Biochemist: Which surface does the binder cover? The target is a Toprim domain-containing protein from a DPANN group archaeon.

Target sequence: MKTITNDHHHSEIRSLLDKLAQRERSVLIVEGKRDSFALKQLLPGAEIFSLSNQKRSLYESAEHIASNFNEAILMLDADQKGKELSKKMVTYLQSLGVKVSKDGEKLLKLANRRHIQDLRSVVI

Starting minibinder: SMFEKLFKLIEKLIEKLGMPEEMVKEFEKVRKDYEEKGSLSKEDLKELISILTELFEVIDEYGPEDKEANEIQDEIIPFAGPLGKEIRSQ

The two are predicted to dock like this:
């Protein structure tokens, strides 16, 4: 059940999304193709990197990101798997000198959602 | 138009995955609305996105290693931005 809270935060969520789309040399990190599809709907110009589409280890993915971007925004689900992926990616990216943003977690909290693809239901 | 290309990809995926007749009917309603009006309403666009979301869920659950399904999915993903823009324009 969606709460009235989502409607109250709509403009704040849209504003944060728009800011994410404008950051130079930044990439949004998602788990898979469903999340990538949802975020491309919300942020058509954003650079998106999907972890499960890679034949690389998580560390090799972090190396690739570091060679192309200087900031990463973790857009991973707020469930146990997403939290574990986030912890590993924060550790790897920071060790490689990439700035890591908490704005994905902030978006999920504002929308009262645990899954990135569900952000569509609040903003679209 | 982008919708004609997207509809062909969705049709291929529905057939490839053997989706139930109810989804086929939902998709055909959206296609017919487009054919009659030259555009899709916001409700039609949301239905189309719902269909795509379900197709992607089926791929993840039952066919994550199906090369053909994944290739069609990859061809669909670039339509996400244009679809989002279309919904917001209404």

Structural biologist: Binder helices 3 and 4 cover a largely helical, positively charged patch: the target's Lys33, Arg34, Lys40 and Arg120, along with Phe37 and Gln41. All structures and binding changes here are computed, not measured.

Biochemist: The binder's Asn70, in helix 4, hydrogen-bonds to target Lys33. Is N70D predicted to be neutral?

Structural biologist: Yes, about neutral. Asp70 forms a salt bridge and a backbone hydrogen bond with Lys33, apparently an even trade. Asn70 stays.

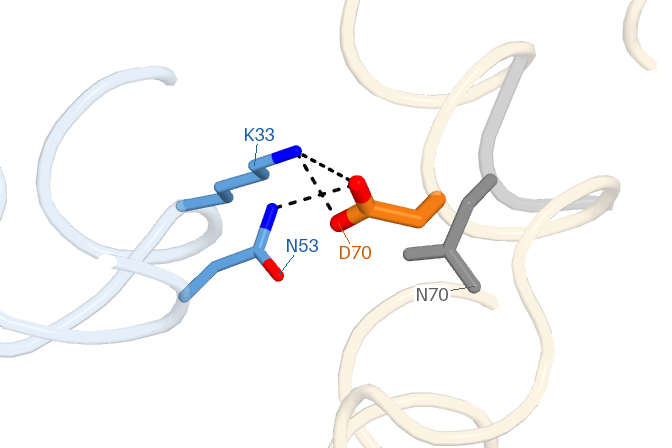
N70D near target Lys33 and Asn53, with the old side chain gray, the new one orange and target residues blue. Throughout, dashed lines are the polar contacts of just the one model drawn; the text follows the consensus of the predictions, so the two can differ.

Biochemist: Binder Thr53, in helix 3, hydrogen-bonds to target Arg120. Would T53R leave binding unaffected?

Structural biologist: No, predicted binding drops sharply, and no reliable pose emerges. A long cation facing Arg120 probably brings repulsion and crowding.

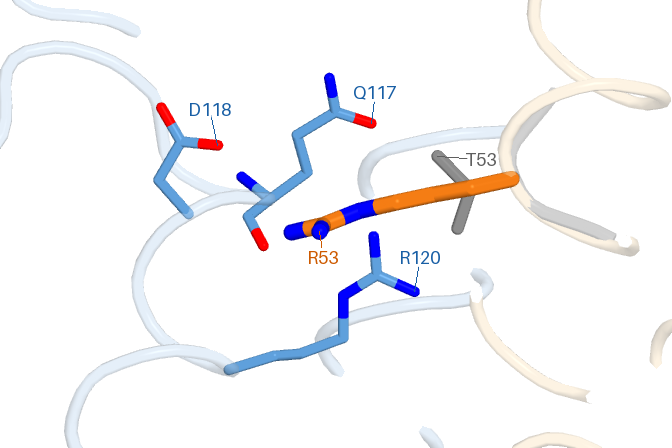
T53R, overlaid on the earlier pose, near target Gln117, Asp118 and Arg120.

Biochemist: Binder Pro64, in a loop, makes no lasting target contact. Should P64G be considered a downgrade?

Structural biologist: No, it is a lateral move in the model. Glycine makes no lasting contact either, and proline stays.

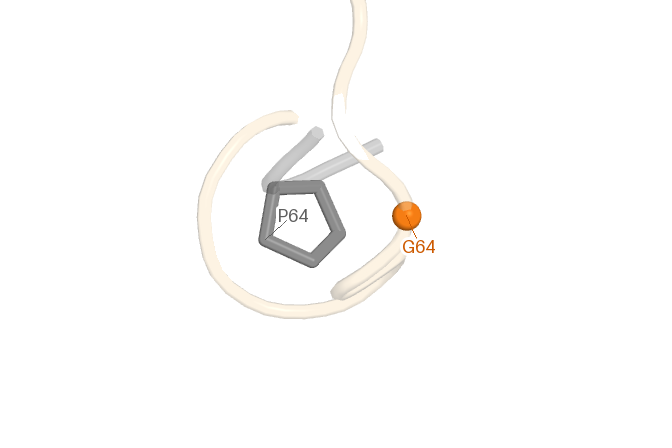
P64G, with no target residue close enough to draw.

Biochemist: Binder Phe56, in helix 3, rests against target Arg34 and Phe37. Does F56I make binding worse or better?

Structural biologist: Neither, by prediction. Isoleucine keeps both contacts and reaches Lys33, suggesting that a nonpolar side chain needs no ring here. Phe56 is retained.

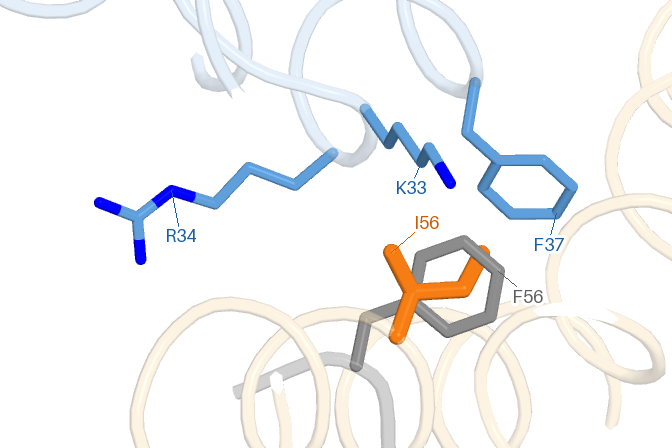
F56I beside target Lys33, Arg34 and Phe37.

Biochemist: Binder Leu83, in helix 4, only grazes target Phe37. Is L83F a neutral change?

Structural biologist: No, it is predicted to be detrimental, and the binder's placement becomes uncertain. Perhaps the ring is too bulky.

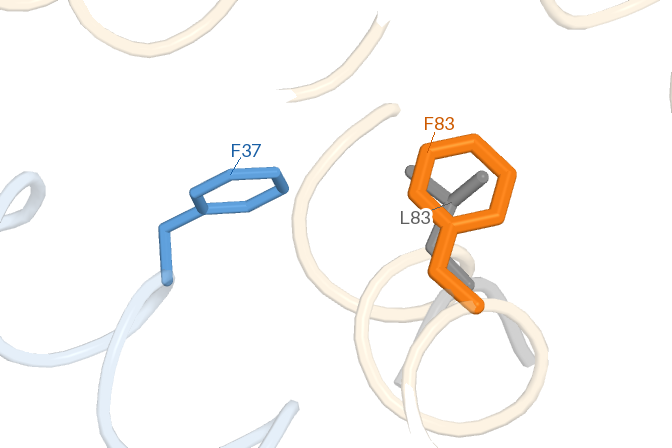
L83F beside target Phe37.

Biochemist: Would F56Q, at that contact with Arg34 and Phe37, leave binding unchanged?

Structural biologist: No, computed binding falls steeply, with no convincing pose. A polar amide likely suits this nonpolar contact poorly.

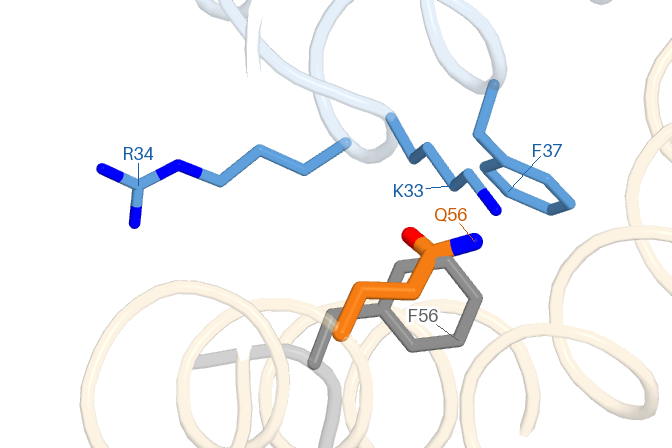
F56Q beside target Lys33, Arg34 and Phe37.

Biochemist: Thr53 bonds to Arg120, while binder Glu57, also in helix 3, packs and forms a salt bridge with target Arg34. Is T53D+E57R a downgrade?

Structural biologist: No, it is a large predicted upgrade and becomes the running best. Asp53 forms a salt bridge with Arg120, while Arg57 lies against Arg34 without one. The new charge pair may help, but this variant cannot apportion credit.

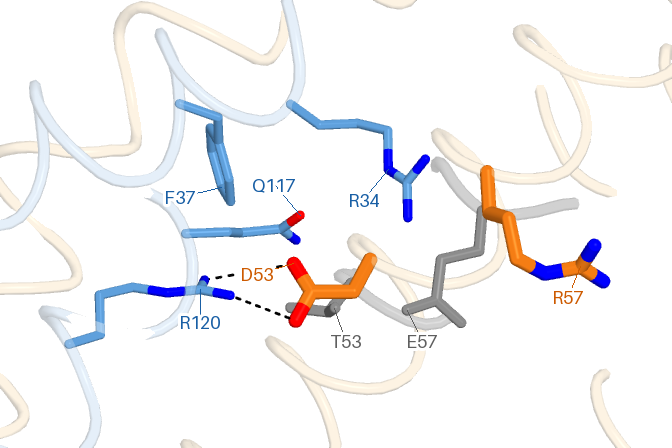
T53D+E57R among target Arg34, Phe37, Gln117 and Arg120.

Biochemist: With Asp53 now paired to Arg120, and Phe56 against Arg34 and Phe37, is D53Y+F56Y worse or better?

Structural biologist: Much worse, the model says. Tyr53 touches target Phe37, Ala38 and Arg120 and hydrogen-bonds to Gln41, and Tyr56 adds Lys33. These contacts may not make up for losing the salt bridge and Asn70's hydrogen bond.

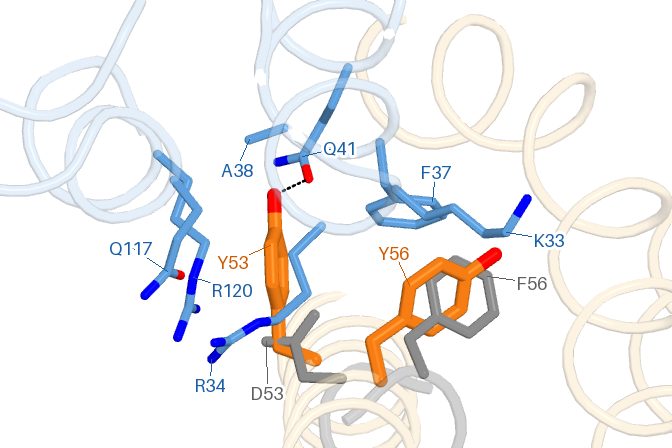
D53Y+F56Y among target Lys33, Arg34, Phe37, Ala38, Gln41 and Arg120.

Biochemist: Binder Arg57 lies along target Arg34. Is reverting it, R57E, neutral?

Structural biologist: No, it is predicted to be detrimental. Glutamate still touches Arg34 but does not regain its salt bridge. So arginine contributes alongside Asp53, though the contacts don't explain why.

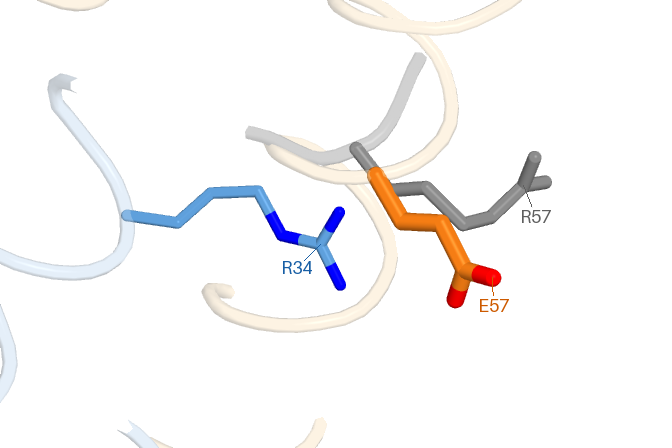
R57E beside target Arg34.

Biochemist: Binder Ala80, in helix 4, nestles against target Phe37 and Lys40. Would A80P leave binding unaffected?

Structural biologist: No, predicted binding plunges, leaving no dependable pose. Proline lacks a backbone amide hydrogen and probably distorts the helix.

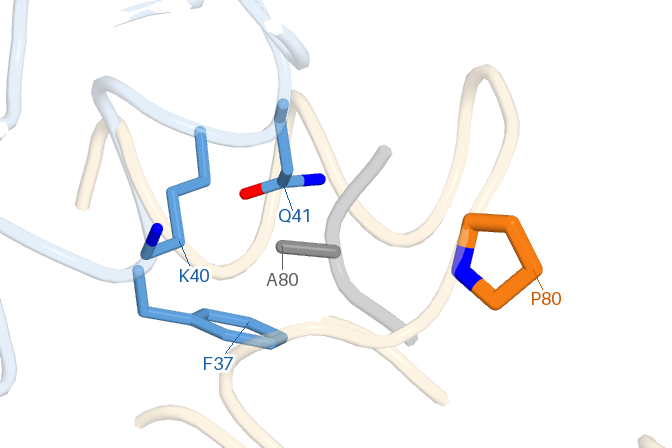
A80P, overlaid on the earlier pose, near target Phe37, Lys40 and Gln41.

Biochemist: Asp53 holds the salt bridge to Arg120. Should D53S count as a downgrade?

Structural biologist: Yes, a large one in the prediction. Serine offers Arg120 only a hydrogen bond, which seems insufficient in this design.

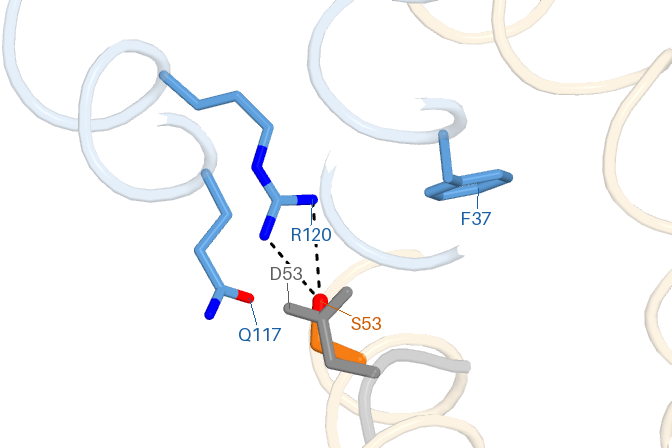
D53S near target Phe37, Gln117 and Arg120.

Biochemist: Binder Ile77, in helix 4, touches target Lys33 and Lys40. Is binding worse or better with I77L?

Structural biologist: Worse, as modelled. Leucine keeps Lys33 but trades Lys40 for Phe37, so the branching pattern appears to matter.

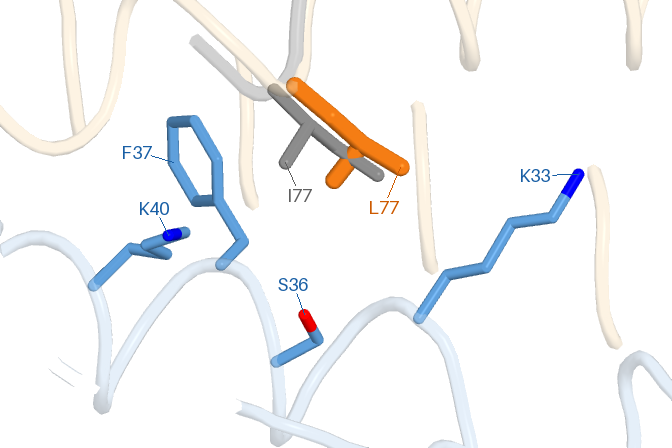
I77L among target Lys33, Ser36, Phe37 and Lys40.

Biochemist: Is F56Y alone neutral, where Phe56 meets Arg34 and Phe37?

Structural biologist: No, it is predicted to be detrimental. Tyrosine touches Lys33 and Arg34 but leaves Phe37, and Asn70's hydrogen bond disappears. As with glutamine, polarity may be unwelcome. The drop is smaller than with D53Y+F56Y, suggesting that Tyr53 also hurts.

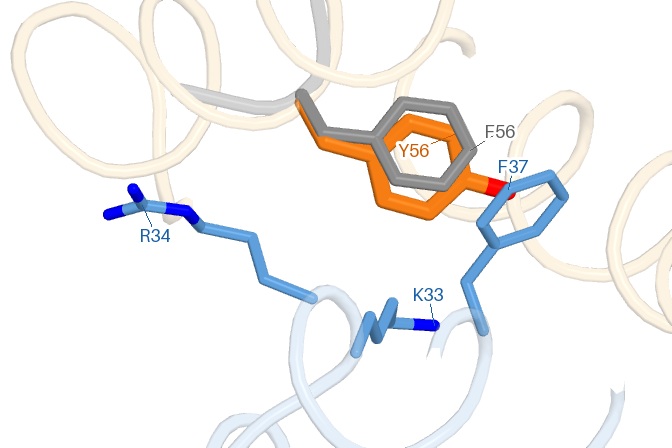
F56Y beside target Lys33, Arg34 and Phe37.

Biochemist: Binder Gln73, in helix 4, leans on target Lys33. Would Q73Y leave binding unaffected?

Structural biologist: No, predicted binding rises, making this the running best. Tyrosine packs against Lys33 and hydrogen-bonds to its backbone and to target Ser36. Binder Phe56 and Ile59 also close on Lys33. That snugger fit plausibly outweighs two lost salt bridges, from binder Asp60 to Arg34 and Asp74 to Lys33.

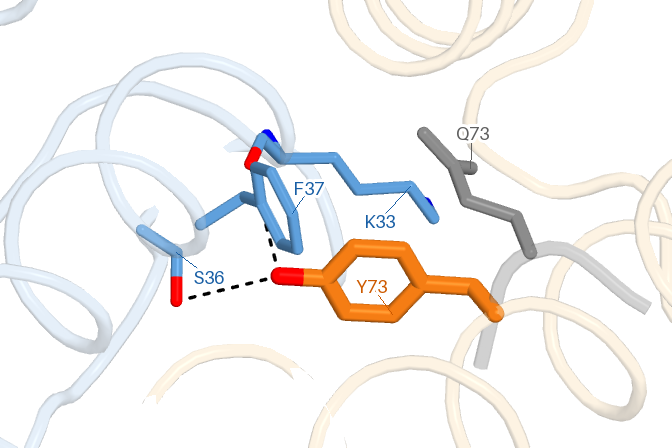
Q73Y beside target Lys33, Ser36 and Phe37.

Biochemist: With Tyr73 in place, Asp53 still pairs with Arg120. Is D53S a downgrade here?

Structural biologist: No, it is a predicted upgrade and the new running best. Serine hydrogen-bonds to Arg120 and touches Arg34, and binder Ile49 reaches Gln41 and Arg120, though Tyr73 loses its bond to Lys33's backbone. Only Tyr73 distinguishes this from the earlier serine variant, so it may seat the binder in a way that suits a smaller residue.

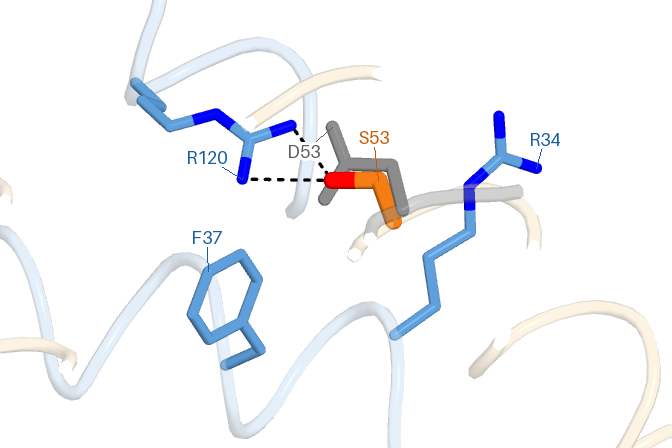
D53S among target Arg34, Phe37 and Arg120.

Biochemist: Asn70 still hydrogen-bonds to Lys33. Does N70Q make binding worse or better?

Structural biologist: Far worse, by prediction. Glutamine keeps the bond, but Ile49 loses Gln41 and Arg120. The extra length may shift the binder, although the local contacts hardly explain so large a drop.

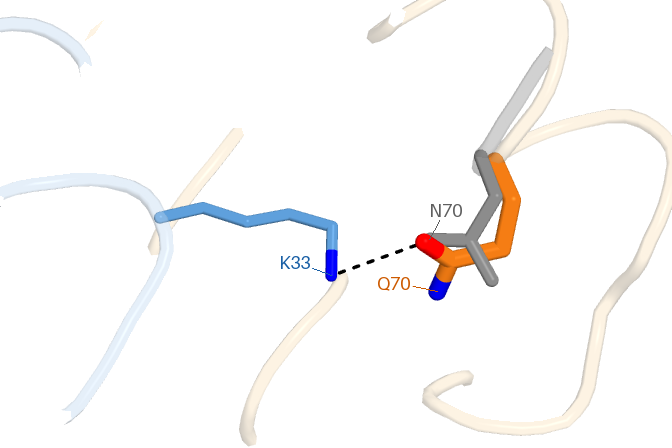
N70Q beside target Lys33.

Biochemist: Which design is best overall?

Structural biologist: The one carrying T53S+E57R+Q73Y. Its predicted binding is far better than the starting design's, and its interface is confidently modelled.

Final sequence: SMFEKLFKLIEKLIEKLGMPEEMVKEFEKVRKDYEEKGSLSKEDLKELISILSELFRVIDEYGPEDKEANEIYDEIIPFAGPLGKEIRSQ

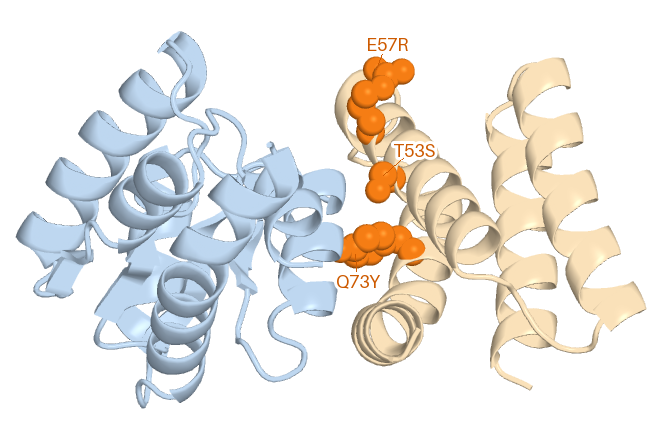
The final complex, target pale blue and binder pale orange, with side chains that differ from the start as orange spheres.

Biochemist: So what does this target want from a binder?

Structural biologist: The predictions favor nonpolar packing around target Phe37 and the stems of Lys33, Arg34 and Lys40. On the binder, that means phenylalanine or isoleucine at 56, isoleucine at 77, alanine at 80 and leucine at 83. They favor tyrosine at 73, reaching Lys33 and Ser36, and a short asparagine at 70, where aspartate does about as well in the starting design.

Position 53 suits a small polar partner for Arg120: aspartate beats serine alongside Gln73, and serine wins alongside Tyr73. Arginine is preferred to glutamate at 57 despite neighboring Arg34, so charge matching alone is a poor guide. The predictions argue against bulk at 53 or 83, polar groups at 56, glutamine at 70, leucine at 77 and proline at 80.